# Mutating a minibinder against a Pseudomonas RelE/ParE family toxin

The target is a type II toxin-antitoxin system RelE/ParE family toxin from Pseudomonas.

Target sequence: MKLWQCLTRCWKRCAGSAALLLEWSDQALNDLADIIDYVEQYNSNASVALQHKVGAATQRLSSIPYGYRAGRVPGTREMVVNPNYLLVYRVNRRIKILTLVHTRRQYPRTSST

Starting binder sequence: QLFFSPEEFERFEKIFEELLRQAKENGLSLSELFEKFQEEAQRLGGDSEQYLYFFIRMLKRAQ

Every structure and every change in binding described here is computed, not measured.

## Isoleucine 56 to methionine

Does changing the binder's isoleucine 56 to methionine make a better or a worse binder? A worse one, by prediction. Ile56, on the binder's third helix, rests against the target's Leu32, Ala33 and Ile36. Methionine keeps these and reaches Leu29, but the binder shifts, perhaps to accommodate the longer chain. The starting design remains the incumbent, our best so far.

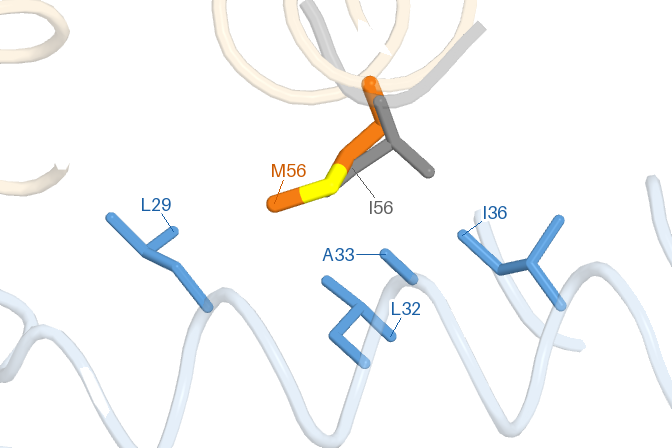
Isoleucine 56 (gray) to methionine (orange), with target residues Leu29, Leu32, Ala33 and Ile36 in blue. The close-ups each come from a single predicted structure, whose polar contacts are dashed; the description keeps to bonds found in a majority of the models.

## Glutamate 39 to glutamine, leucine 52 to tyrosine, leucine 59 to glutamate

Do these mutations together hurt binding? Yes, the prediction is far worse, and they are dropped. The binder's Leu52 had nestled against target Trp24 and Leu32, while its Glu39 and Leu59 made no lasting contact. Crowding by tyrosine is plausible, but the variant cannot be placed reliably, and no mutation can be blamed alone.

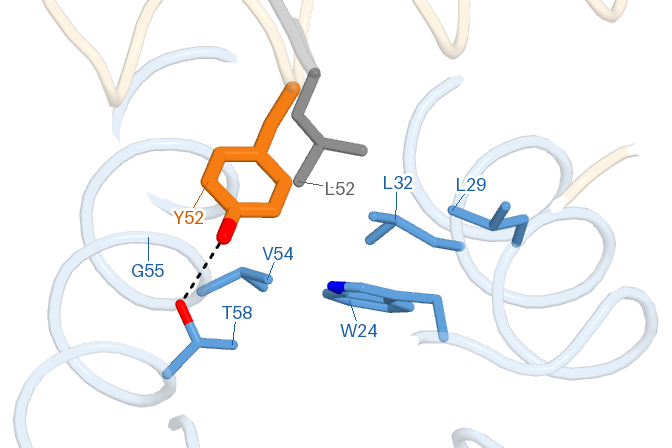
Leucine 52 to tyrosine, near target Trp24, Leu29, Leu32 and Val54.

## Glutamate 49 to threonine

Could glutamate 49 to threonine weaken the interaction? Unlikely; it is expected to stay similar. Glutamate hydrogen-bonds to the target's His52 and lies against Gly55. Threonine gives up the bond but touches both residues, suggesting that this bond is dispensable. The incumbent stays.

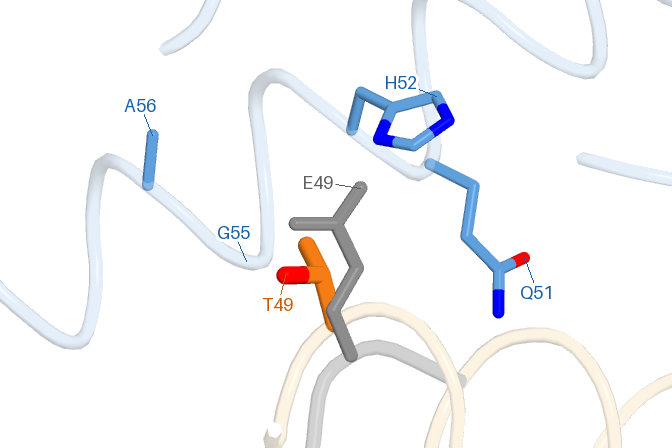
Glutamate 49 to threonine, beside target His52 and Gly55.

## Leucine 52 to valine

Does leucine 52 to valine leave affinity intact? No, predicted affinity drops. The shorter valine still meets target Trp24 but no longer reaches Leu32, and binder Phe34 loses target Leu29. A new salt bridge from binder Lys60 to target Asp37 apparently cannot repay the lost hydrophobic packing, so leucine is kept.

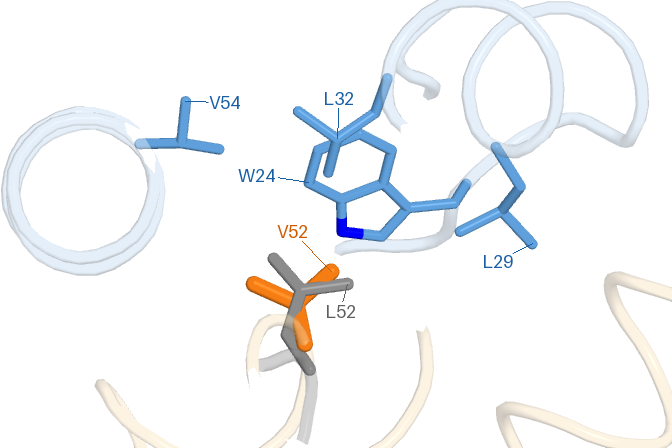
Leucine 52 to valine, with target Trp24, Leu29 and Leu32.

## Lysine 60 to arginine

Your verdict on lysine 60 to arginine: tighter, looser or the same? Tighter, as modelled. Lysine lies against the target's Ala33 and Asp37 and pairs with Asp34. Arginine moves the salt bridge to Asp37 and adds contact with Ile36, while binder Ser48 gains a hydrogen bond to target Gln59. The benefit may come from fit, since the charge is unchanged. This variant becomes the incumbent.

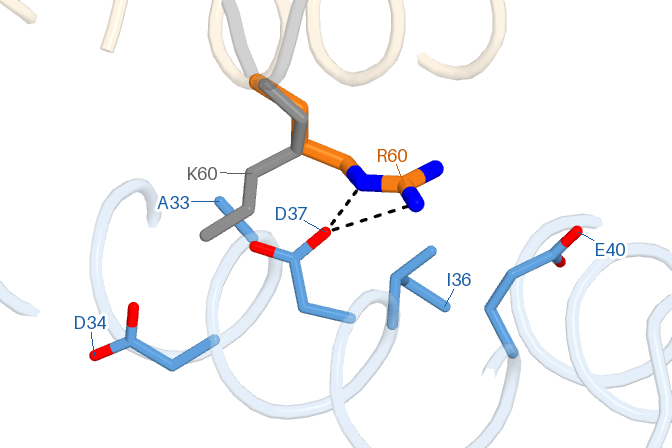
Lysine 60 to arginine, near target Ala33, Asp34, Ile36 and Asp37.

## Lysine 36 to alanine, glutamine 38 to glutamate

What is the verdict on this pair in the binder's second helix? Unfavorable: weaker predicted binding, so neither is kept. Neither position holds a steady contact with the target before or after, and the contacts leave the loss unexplained.

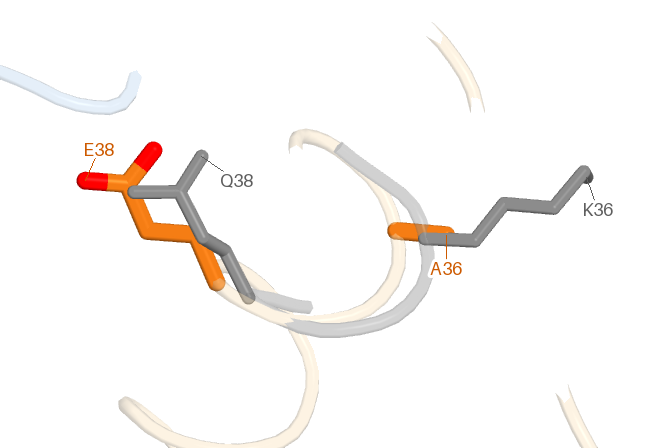
Lysine 36 to alanine and glutamine 38 to glutamate, with no target residue near enough to draw.

## Isoleucine 56 to methionine, alongside Arg60

With Arg60 in the binder, does isoleucine 56 to methionine make it better or worse? Worse again, by prediction. In the incumbent, isoleucine touches target Leu32 and Ala33, and methionine adds Leu29 and Ile36. Touching more need not mean fitting better: the compact, branched isoleucine may suit this surface better than a flexible chain. It stays.

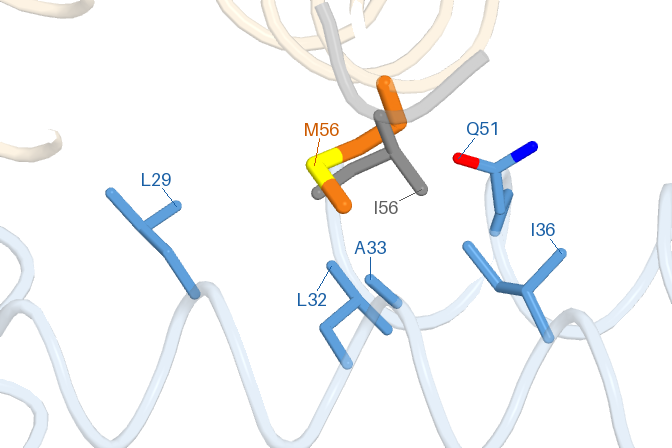
Isoleucine 56 to methionine, among target Leu29, Leu32, Ala33, Ile36 and Gln51.

## Glutamate 49 to serine, phenylalanine 55 to valine

Do these two mutations hurt binding? Yes, computed binding falls sharply, and no trustworthy bound arrangement emerges. Binder Glu49 had hydrogen-bonded to the target's His52 and the backbone of Ala56, while binder Phe55 only grazed target Leu29. Since threonine was tolerated at 49, we might suspect that Phe55 supports the binder's own fold, but this variant cannot separate the two. Both are discarded.

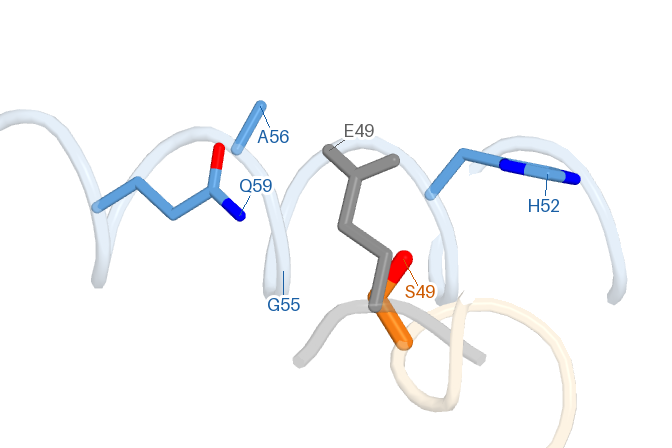
Glutamate 49 to serine, near target His52, Gly55 and Ala56.

## Glutamate 49 to tyrosine, leucine 52 to tryptophan, tyrosine 53 to methionine

Could this trio on the third helix weaken the interaction? Yes, it is predicted to weaken it greatly, and the incumbent stands. Binder Tyr49 hydrogen-bonds to target His52. The new tryptophan keeps leucine's partners and adds target Gln51, Val54 and Gly55, and the methionine touches target Gln51 and His52.

Despite further gains nearby, binder Phe34 loses target Leu29, and binder Ser48 loses its bond to target Gln59. The added bulk may disturb the fit, though we cannot say which mutation is responsible.

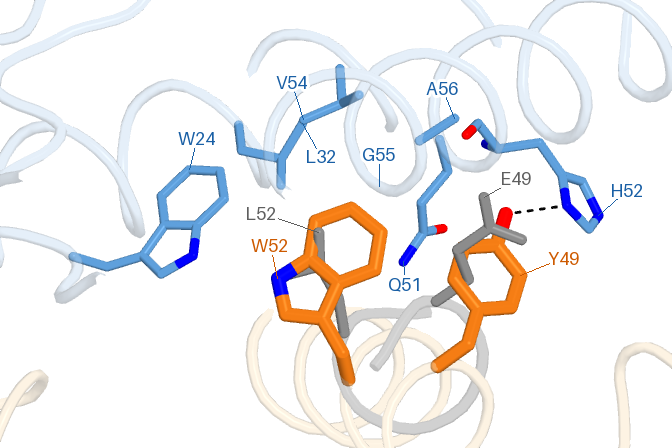
Leucine 52 to tryptophan and glutamate 49 to tyrosine, with target Trp24, Leu32, Gln51 and His52.

## Serine 29 to methionine, glutamate 35 to methionine, isoleucine 56 to tyrosine

Do these mutations leave affinity intact? No, modelled affinity drops steeply, and none is kept. In a binder loop, Met29 settles against target Asp26, and replacing binder Glu35 removes a negative charge near target Glu23. The tyrosine spreads over the target's Leu29, Leu32, Ala33 and Ile36, hydrogen-bonding to the Leu29 backbone, and the binder moves. An oversized residue at 56 would agree with the methionine results there, but remains an inference.

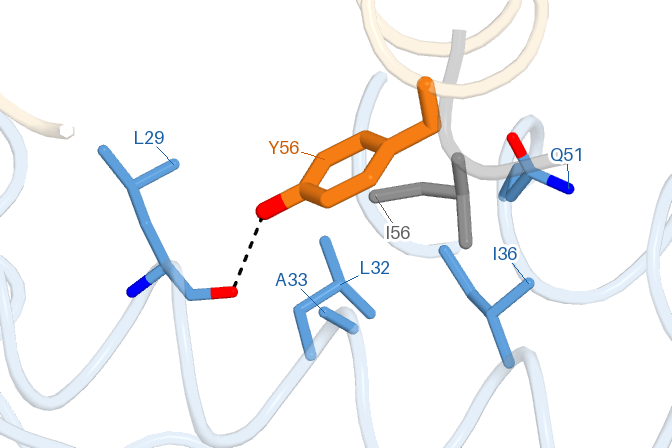
Isoleucine 56 to tyrosine, beside target Leu29, Leu32, Ala33 and Ile36.

## Serine 29 to asparagine, tyrosine 53 to methionine

Is binding tighter, looser or the same with this pair? Looser, the prediction says. Asparagine leans on target Asp26, which serine only brushed, and methionine keeps tyrosine's contact with target Gln51 while adding Val54. The binder also repositions, so the new contacts may come at the expense of overall fit. Either mutation could be the cause, and the incumbent remains.

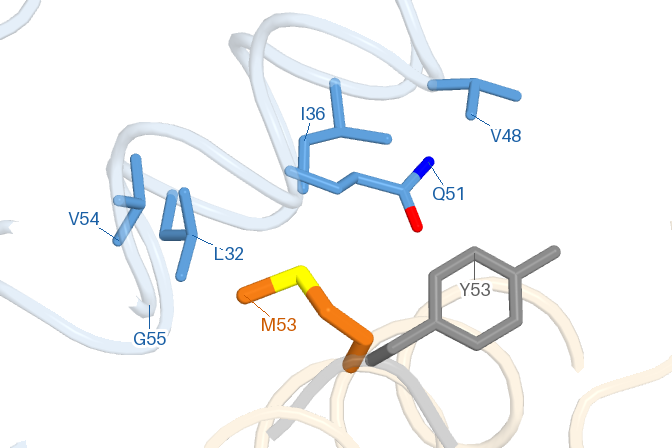
Tyrosine 53 to methionine, near target Val48, Gln51 and Val54.

## Leucine 52 to serine

What is the verdict on leucine 52 to serine? Strongly unfavorable: much weaker predicted binding, with no dependable placement on the target. A small polar side chain is poorly suited to covering the target's Trp24 and Leu32. Together with the valine result, this single mutation points to Leu52 as a hydrophobic anchor, and the binder keeps it.

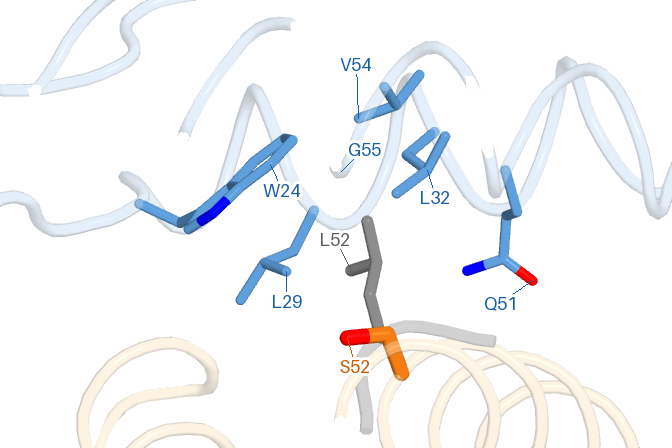
Leucine 52 to serine, with target Trp24, Leu29, Leu32 and Val54.

## Tyrosine 53 to glutamine

Does tyrosine 53 to glutamine give a better or a worse binder? Neither; it is predicted to stay comparable. Both side chains lie against target Gln51, so this contact does not seem to need an aromatic ring. The incumbent keeps its tyrosine.

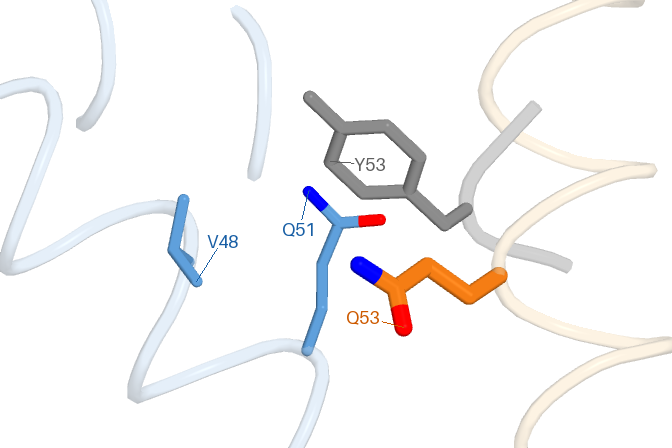
Tyrosine 53 to glutamine, beside target Val48 and Gln51.

## Leucine 2 to threonine, glutamate 39 to arginine, arginine 60 to leucine

Does this combination hurt binding? No, it is computed to help, and all three mutations enter the incumbent. Threonine gives up binder Leu2's contact with target His52, and binder position 39 still has no steady partner. Leucine at 60 touches target Ala33, Ile36 and Asp37, as arginine did, without the salt bridge.

Elsewhere, binder Leu30 loses its packing against target Asp26, while target Gln51 gains backbone hydrogen bonds with binder Leu52 and Tyr53, plus contact with binder Ile56. No single mutation earns the credit, but the salt bridge appears dispensable in this setting.

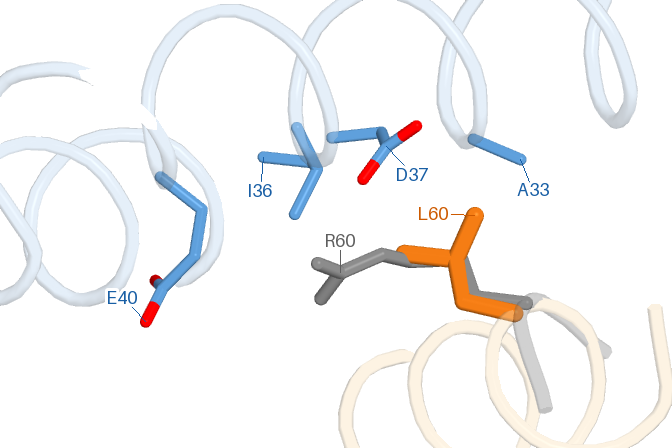
Arginine 60 to leucine, near target Ala33, Ile36 and Asp37.

## Leucine 59 to tryptophan, leucine 60 to asparagine

Could these neighboring mutations weaken the interaction? Unlikely; they are expected to strengthen it, and both are carried forward. Tryptophan merely skims target Asn30 and Ala33, much as leucine skimmed Ala33. Asparagine lets go of target Ile36 and Asp37, but stays against Ala33 and hydrogen-bonds to its backbone. That bond from the amide is a plausible benefit, although tryptophan may also contribute.

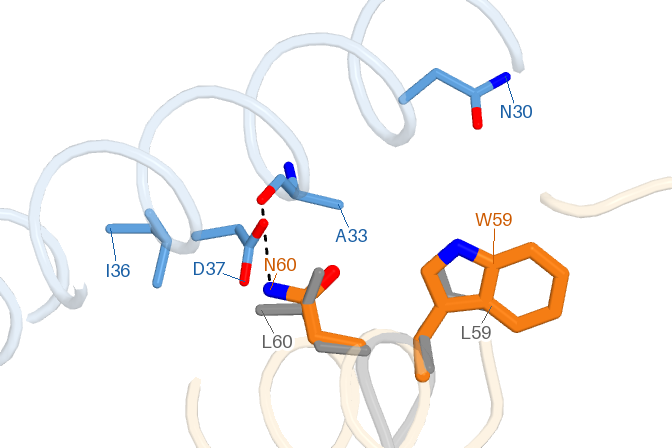
Leucine 59 to tryptophan and leucine 60 to asparagine, with target Asn30, Ala33, Ile36 and Asp37.

## Glutamate 49 to proline

Does glutamate 49 to proline leave affinity intact? Yes, predicted affinity is about the same. Proline trades the contacts with target His52 and Gly55 for one with Gln59, and binder Leu52 loses its backbone bond to target Gln51. Proline often breaks helices, but may be tolerated here near the start of one. The incumbent retains glutamate.

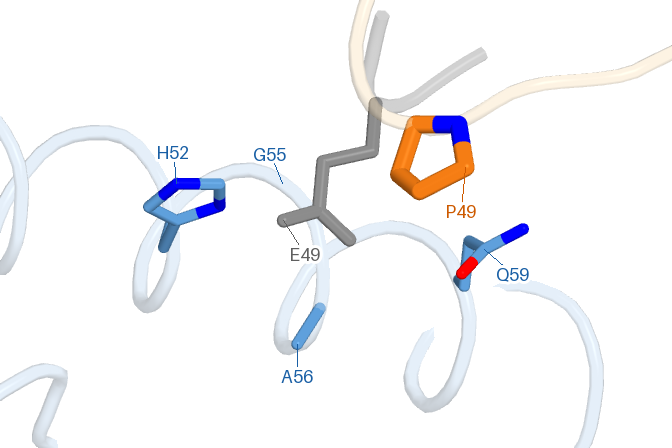
Glutamate 49 to proline, near target His52, Gly55 and Gln59.

## What does this target want from a binder?

The best design is the incumbent that emerged with Trp59 and Asn60, and it is predicted to bind far better than the start. Its net mutations are leucine 2 to threonine, glutamate 39 to arginine, leucine 59 to tryptophan and lysine 60 to asparagine.

Final binder sequence: QTFFSPEEFERFEKIFEELLRQAKENGLSLSELFEKFQREAQRLGGDSEQYLYFFIRMWNRAQ

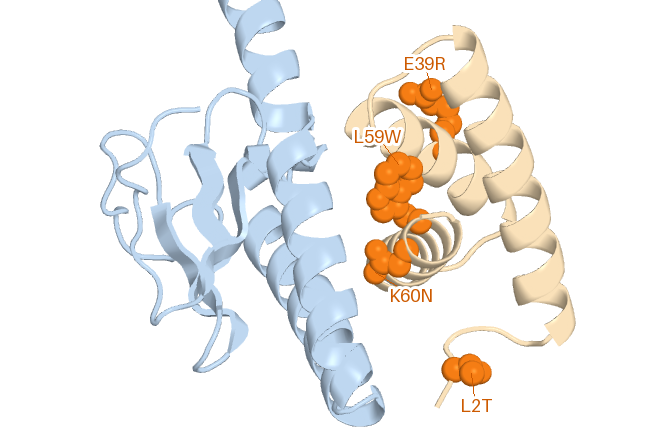
The final complex, with the target pale blue, the binder pale orange and side chains that differ from the start as orange spheres.

The predictions favor closely fitted hydrophobic side chains over the target's Trp24, Leu29, Leu32, Ala33 and Ile36. On the binder, that means leucine at 52 and isoleucine at 56. Binder Leu30 and Phe34 extend this patch, and binder Ser31 hydrogen-bonds to target Asp26, though no variant tests those three.

Binder position 60 accepts varied chemistry while staying against target Ala33. The best prediction places an asparagine there, bonded to the target backbone, with tryptophan beside it. Binder positions 49 and 53 are more forgiving when changed singly, accepting threonine or proline at 49 and glutamine at 53.

The predictions disfavor a smaller side chain at binder position 52, especially a polar one, and methionine at 56. Large aromatics at either position appear only in combinations that fare far worse. Be wary, too, of extra contacts that come with a shifted binder or pull its Phe34 off the target's Leu29: the predictions favor preserving that central fit.